Q: The target is an Acb2/Tad1 hairpin domain-containing protein, with this sequence: MENQHKKIKGYRDLSQAEIDAMNEAKALAENVGSLVEKLQGQDGLDQRWIATAKTDLQKGFMSLIRGIAQPTTF

The starting design is an 89-residue minibinder: SELSEEEEKEMKEVEEEIHELLKFIMWNYKEIKGEDGEIAESLAEEAFDVLDEALAEPTKEALRKLIDIRDRLERFVEYLKEKIRRAAQ

Predicted structure:
């Protein structure tokens, strides 16, 4: 028996390969974040460019994680 | 350039808070579903735009925008935390 309405799940189940990729990306993001924080604490570096990099890198990792989850949008 | 020393400190603190709130969203992406995911995406896009603006032009208006997006992110993250907590019970 079919439902009387379209069911739209909020997300799809992730495969084990996708889960593994997600965890790998999170681990790399943590390492990169730690590096950025370390560099923010160092004298003699261009702190404006490091702040720019912090924003760009976080945006990139968020995009990467969204790509692994494969949202339904195109 | 027109920010007081106190405002510059506040701007850096607010920027750090925004990065931490975005990190929470990124770490919990699996738990953010449907319309919540669309809201998260829209807030994150706006947050990154405001962060870029403030870095390029650290003005009082940029600080005001940072505070506004930080407050909206904070309320959204609090909503997510409660929803995730209830789902785990």
């Amino acid at each position: 028996m079919e439902n009387q309405h379209k069911k739209i799940k909020g997300y799809r189940d992730l495969s084990q390969a996708e889960i593994d990729a997600m965890n790998e990306a999170k681990a790399l993001a943590e390492n990169v974040g730690s590096l950025v924080e370390k560099l923010q604490g160092q004298d003699g570096l261009d702190q404006r460019w490091i702040a720019t990099a912090k924003t760009d890198l976080q945006k990139g990792f968020m995009s990467l994680i969204r790509g692994i989850a494969q949202p339904t949008t195109f | 350039s027109e920010l007081s020393e106190e405002e510059e400190k506040e701007m850096k603190e607010v920027e750090e808070e925004i990065h931490e709130l975005l990190k929470f969203i990124m770490w919990n992406y699996k738990e953010i579903k449907g319309e919540d995911g669309e809201i998260a995406e829209s807030l994150a896009e706006e947050a990154f735009d405001v962060l870029d603006e403030a870095l390029a032009e650290p003005t009082k208006e940029a600080l005001r925008k940072l505070i506004d997006i930080r407050d909206r992110l904070e309320r959204f993250v609090e909503y997510l935390k409660e929803k995730i907590r209830r789902a785990a019970q």

Where do the two meet?

A: Binder helices 1 and 2 lie against a mostly helical surface. There the target offers a nonpolar patch of Phe61, Met62 and Ile65, with polar Thr55 and Gln58 nearby and charged residues such as Lys26, Lys59 and Arg66 around it. All the structures and binding changes discussed here are computational predictions, not experimental observations.

Q: What does Leu55Thr do in binder helix 2?

A: This mutant is predicted to bind better and becomes the running best. Leucine rests against target Ala51 and Thr52. Threonine gives up that packing, but both it and binder Ala56 gain backbone hydrogen bonds to target Arg48. A smaller side chain may let this end of the helix settle closer.

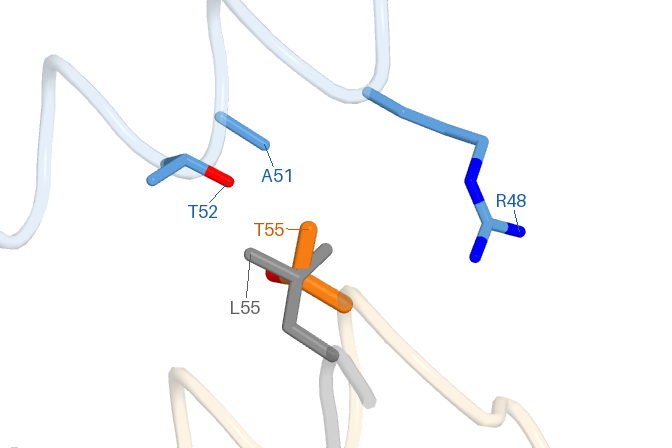
Leu55Thr is shown with target Arg48, Ala51 and Thr52, with the old side chain gray, the new one orange and target residues blue. Only one of the repeated predictions is pictured each time, with dashes for its possible hydrogen bonds; a bond that most other predictions lack is treated as absent in the text.

Q: What about Glu16Lys + Ile32Tyr, in helix 1 and the following loop?

A: Predicted binding is about the same, so neither is kept. Lysine loses the glutamate's salt bridge to target Lys54 but also ends its like-charge encounter with target Glu37, and these effects may cancel. Binder Ile32 only grazes target Phe74, and tyrosine finds no lasting partner. The pose shifts too, which makes either replacement hard to judge.

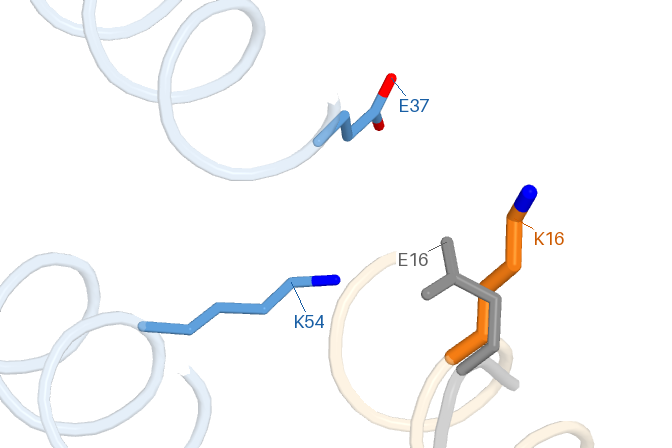
Glu16Lys is shown with target Glu37 and Lys54.

Q: How does Thr55Gln fare in binder helix 2?

A: It is a poorer predicted binder, and threonine stays. Glutamine retains the backbone hydrogen bond to target Arg48, touches target Ala51, and hydrogen bonds to that residue's backbone and to the target's own Thr55. Binder Lys33 also meets target Tyr11. These gains do not explain the decline, although threonine's advantage over both leucine and glutamine suggests that a compact residue fits best.

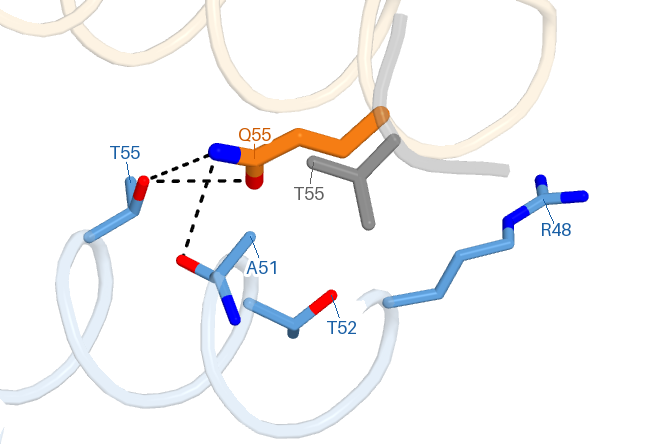
Binder Thr55Gln appears beside target Arg48, Ala51, Thr52 and Thr55.

Q: And Glu41Tyr + Leu51Asp, both in helix 2?

A: The predicted effect is strongly negative, and the pair is dropped. In the running best, binder Glu41 lies against target Arg66, and binder Leu51 against target Thr55. The mutant cannot be placed reliably on the target, so its contacts are unknown. Burying a charged aspartate where leucine sits could be costly, but the tyrosine may contribute too.

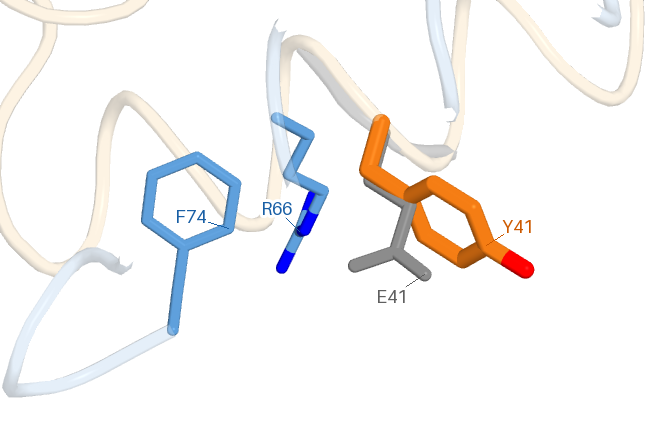
Glu41Tyr is overlaid on the earlier design's pose, with target Arg66 and Phe74.

Q: What comes of Glu38Arg + Glu57Asp, in helix 2 and the loop beyond?

A: The score is essentially level, and the running best stands. Neither original glutamate has a stable partner on the target. Arginine merely brushes target Phe74, and aspartate stays out of contact. Binder Lys33 picks up target Tyr11, with no evident benefit.

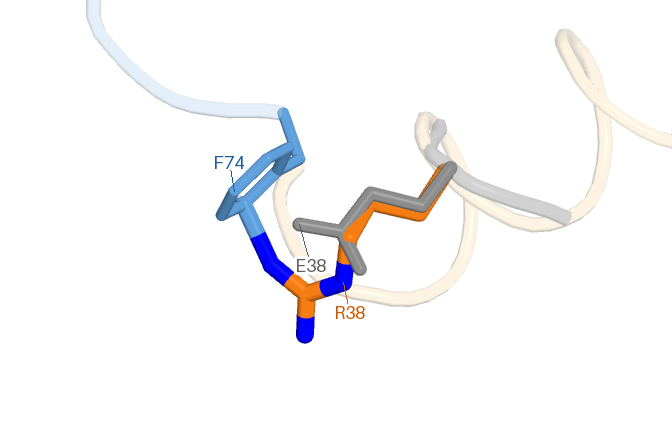
Glu38Arg is shown with target Phe74.

Q: What happens with Met26Val in helix 1?

A: The mutant is predicted to bind worse, so methionine remains. Its long, flexible side chain reaches target Phe61, Met62 and Ile65, whereas the short, branched valine misses Phe61. Binder Leu22 also loses target Met62, and binder Trp27 loses target Glu30. New contacts with target Ala69 and Phe74 apparently cannot make up for a less well filled nonpolar patch.

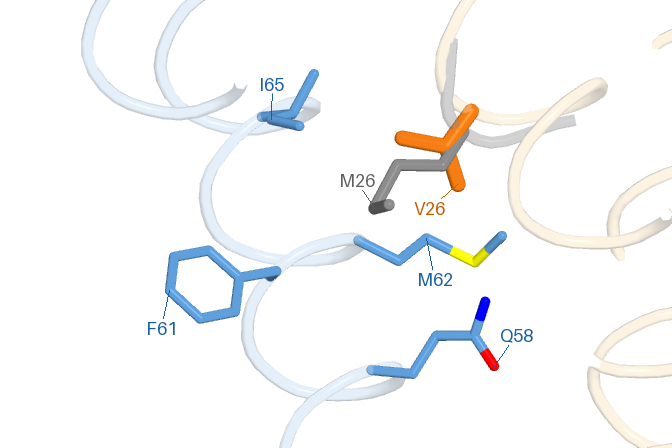
Met26Val appears with target Gln58, Phe61, Met62 and Ile65.

Q: How about Glu38Val + Phe48Gln in helix 2?

A: This mutant is far inferior by the score and is set aside. Binder Phe48 spreads across target Gln58, Lys59 and Met62, while glutamine contacts target Thr55 and Lys59. Valine gains packing against target Phe74 that the glutamate lacks. Loss of the aromatic ring is the likelier cause, though the pair cannot establish that.

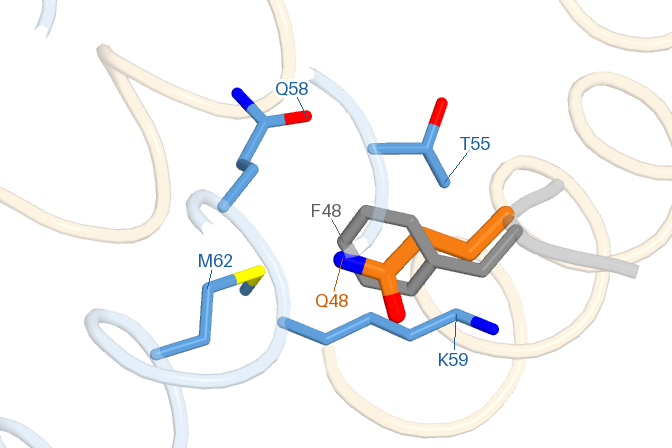
Phe48Gln is shown with target Thr55, Gln58, Lys59 and Met62.

Q: What does Leu51Ala do in the same helix?

A: It gives a much poorer predicted binder, so leucine is retained. Leucine sits against target Thr55, which alanine scarcely reaches. Other contacts rearrange: some form, but binder Leu22 parts from target Met62 and binder Trp27 from target Glu30. Leucine's nonpolar bulk seems to help seat the helices, which could also account for part of the Glu41Tyr + Leu51Asp result.

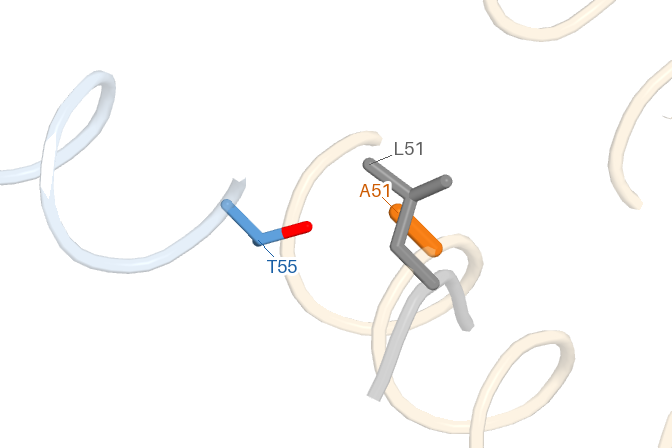
Leu51Ala appears beside target Thr55.

Q: And Lys30Asp in helix 1?

A: The predicted effect is positive, and it joins Leu55Thr in the running best. Lysine leans on target Met22, whereas aspartate forms a salt bridge with target Lys26. Placing a negative charge near that target lysine is a plausible source of the gain. Meanwhile, binder Lys33 gains contact with target Tyr11, and binder Trp27 loses target Ala29.

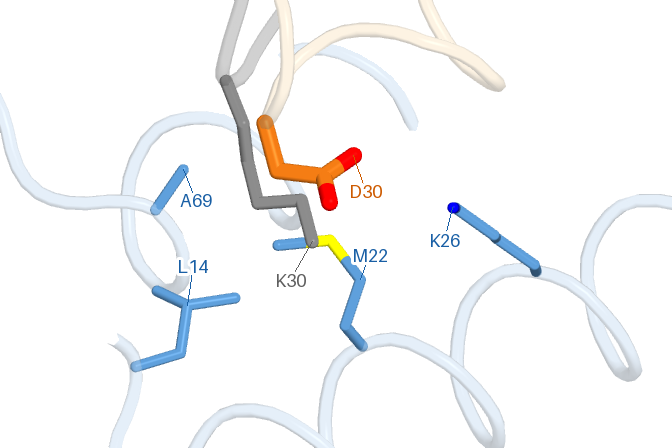
Lys30Asp is shown with target Leu14, Met22, Lys26 and Ala69.

Q: What about Glu5Pro, at the start of helix 1?

A: The predicted effect is neutral, and it is not adopted. Neither residue engages the target, and a helix's first turn often tolerates proline. The bridge from binder Asp30 to target Lys26 disappears in this mutant, however, so that bridge alone may not explain the aspartate's advantage.

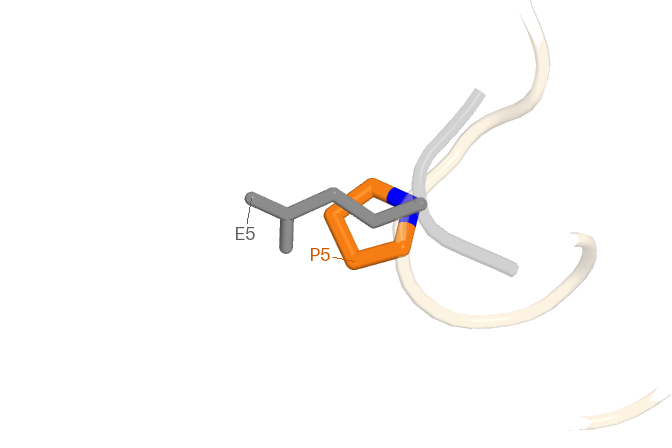
Glu5Pro is shown with no target residue near enough to draw.

Q: How does Lys33Val + Phe48Glu fare, in the loop after helix 1 and in helix 2?

A: It is predicted to bind far worse, and neither is kept. Valine preserves the lysine's contact with target Tyr11. Glutamate still touches target Thr55 and Lys59 but loses the phenylalanine's contacts with target Gln58 and Met62, and it forms no salt bridge to Lys59. Suspicion again falls on the missing ring, though again two positions change.

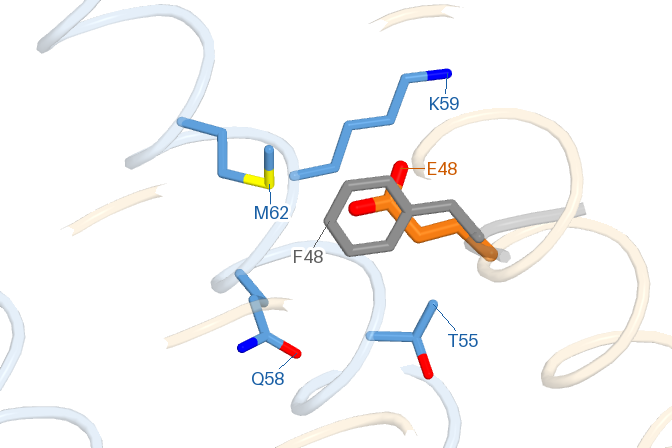
Phe48Glu appears with target Thr55, Gln58, Lys59 and Met62.

Q: What is the effect of Tyr29Ile in helix 1?

A: The two designs are comparable by the score, so tyrosine stays. It lies along target Ile65, Arg66 and Ala69 and hydrogen bonds to Arg66. Isoleucine keeps only the packing against Ile65 and Arg66, suggesting that this is the useful part and the hydrogen bond is dispensable.

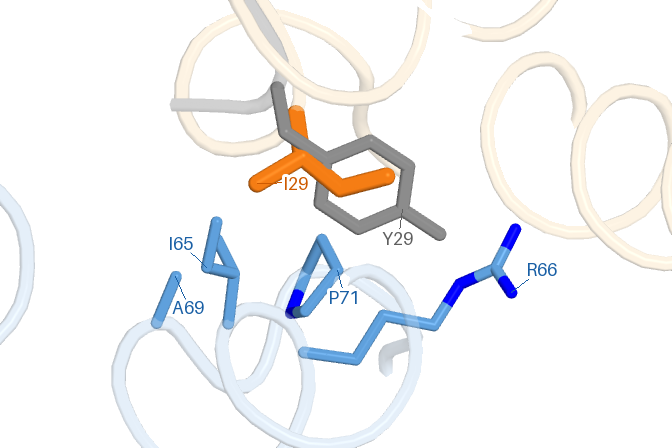
Tyr29Ile is shown with target Ile65, Arg66, Ala69 and Pro71.

Q: And Glu16Asn, earlier in that helix?

A: Predicted binding hardly moves, and the running best is unchanged. Neutral asparagine trades the salt bridge to target Lys54 for a glancing touch, while removing the like charge near target Glu37. As with lysine here, lost attraction and relieved repulsion may balance.

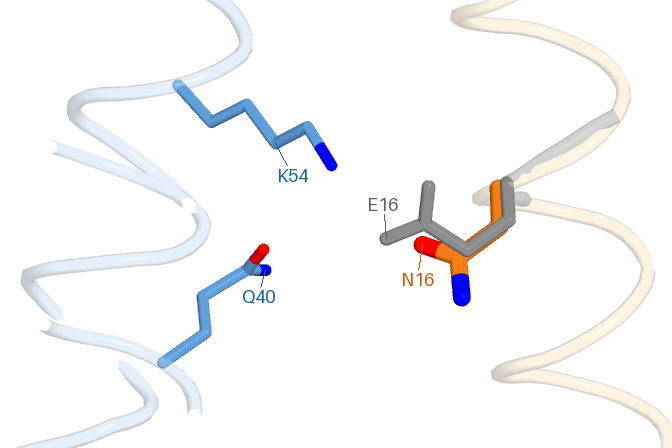
Glu16Asn appears beside target Gln40 and Lys54.

Q: What happens with Trp27Met + Lys33His, in helix 1 and the following loop?

A: This mutant is superior by the score, and both replacements enter the running best. Methionine keeps the tryptophan's packing and backbone hydrogen bond with target Lys26 and adds contact with target Glu30. Histidine rests on target Tyr11, as lysine does. A flexible methionine may fit along those long, charged side chains more easily than a rigid ring, but neither replacement can be credited separately.

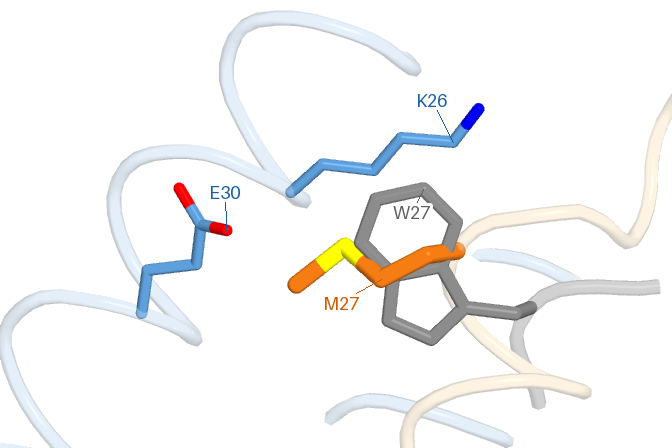
Trp27Met is shown with target Lys26 and Glu30.

Q: What does Phe48Asn do in helix 2?

A: It is predicted to bind much worse, so phenylalanine remains. The small, polar asparagine touches only target Thr55, abandoning target Gln58, Lys59 and Met62. Contacts gained elsewhere, with target Arg48, Thr73 and Phe74, do not compensate. This single replacement isolates position 48 and supports the inference that losing the ring also hurts the glutamine and glutamate mutants.

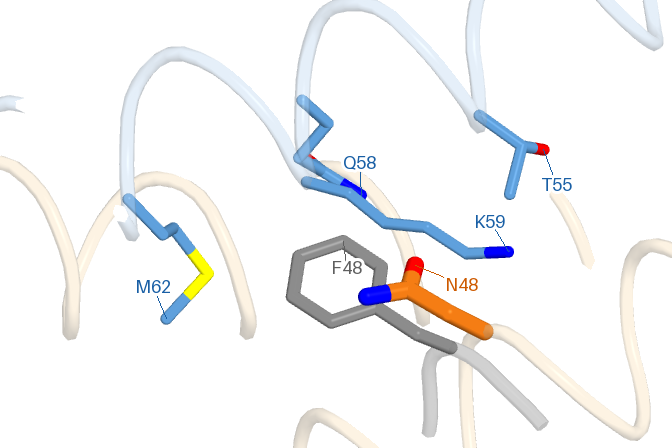
Phe48Asn appears with target Thr55, Gln58, Lys59 and Met62.

Q: How about Arg75Ala in helix 3?

A: There is no appreciable predicted effect, and arginine stays. Neither side chain has a persistent target contact, consistent with helix 3 lying outside the interface.

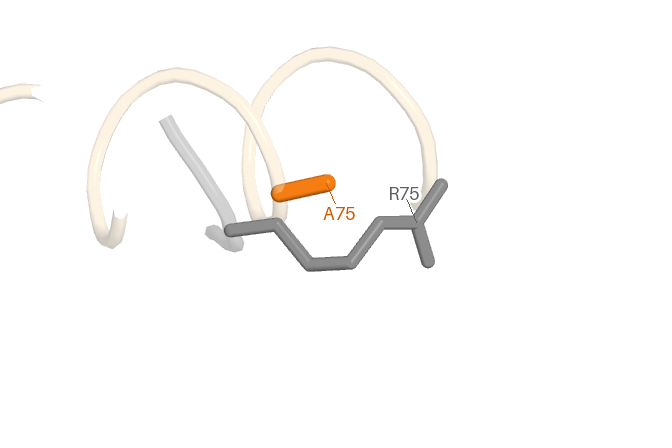
Arg75Ala is shown with no target residue close enough to include.

Q: And Ser4Asn, in the loop before helix 1?

A: It is an equivalent predicted binder and is not carried forward. One small polar residue replaces another, and neither holds on to the target.

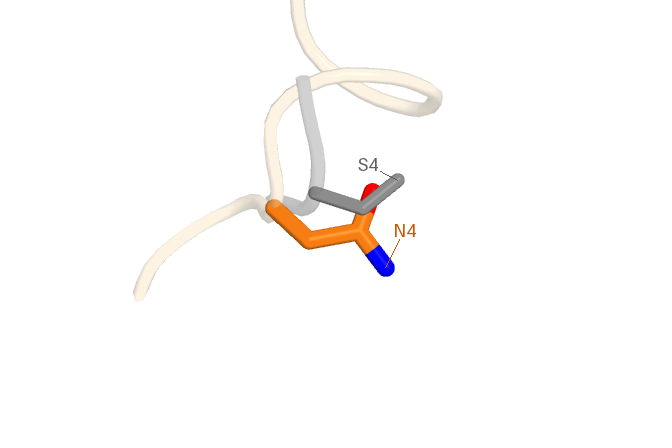
Ser4Asn is shown with no target residue within drawing range.

Q: What comes of His33Phe, in the loop after helix 1?

A: It is predicted to bind about as well, so histidine stays. Both rings lie against target Tyr11. Lysine and valine make that contact too, so it seems to need no particular side chain.

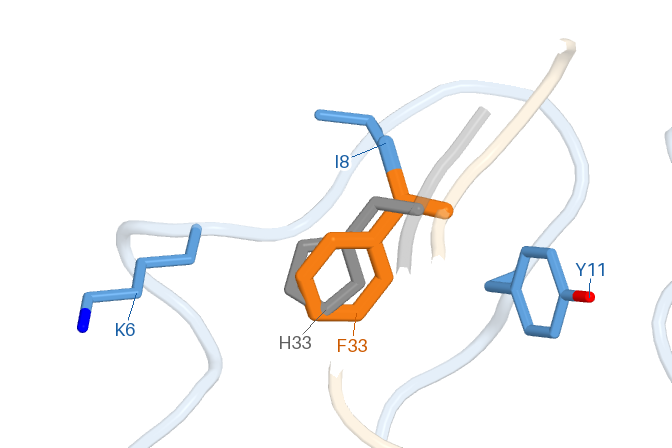
His33Phe appears with target Lys6, Ile8 and Tyr11.

Q: Which design is best overall?

A: The one carrying Trp27Met + Lys30Asp + Lys33His + Leu55Thr. It is a far better predicted binder than the start, and its interface is modelled with confidence. Its sequence is: SELSEEEEKEMKEVEEEIHELLKFIMMNYDEIHGEDGEIAESLAEEAFDVLDEATAEPTKEALRKLIDIRDRLERFVEYLKEKIRRAAQ

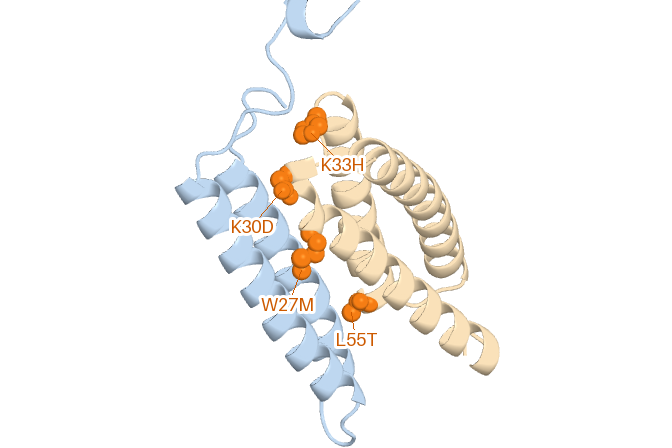
The whole final complex is shown with the target pale blue, the binder pale orange and the side chains that differ from the start as orange spheres.

Q: What does this target want from a binder?

A: The predictions favor substantial nonpolar side chains at the center: an aromatic ring at binder position 48 across target Gln58, Lys59 and Met62, leucine at 51 against target Thr55, and a long methionine at 26 reaching target Phe61. Binder His19, Leu22 and Ala44 contact the same stretch, though no mutant probes them.

Around that center, they favor a compact threonine at binder position 55, aspartate at 30 near target Lys26, and methionine at 27 together with histidine at 33. Binder position 29 accepts tyrosine or isoleucine and 33 also accepts phenylalanine, while the replacements at 16 and away from the interface make little predicted difference.

They argue against shortening binder Met26 or Leu51, putting glutamine at 55, or making 48 polar or charged. In these models, extra contacts at the edges do not repay lost packing at the center.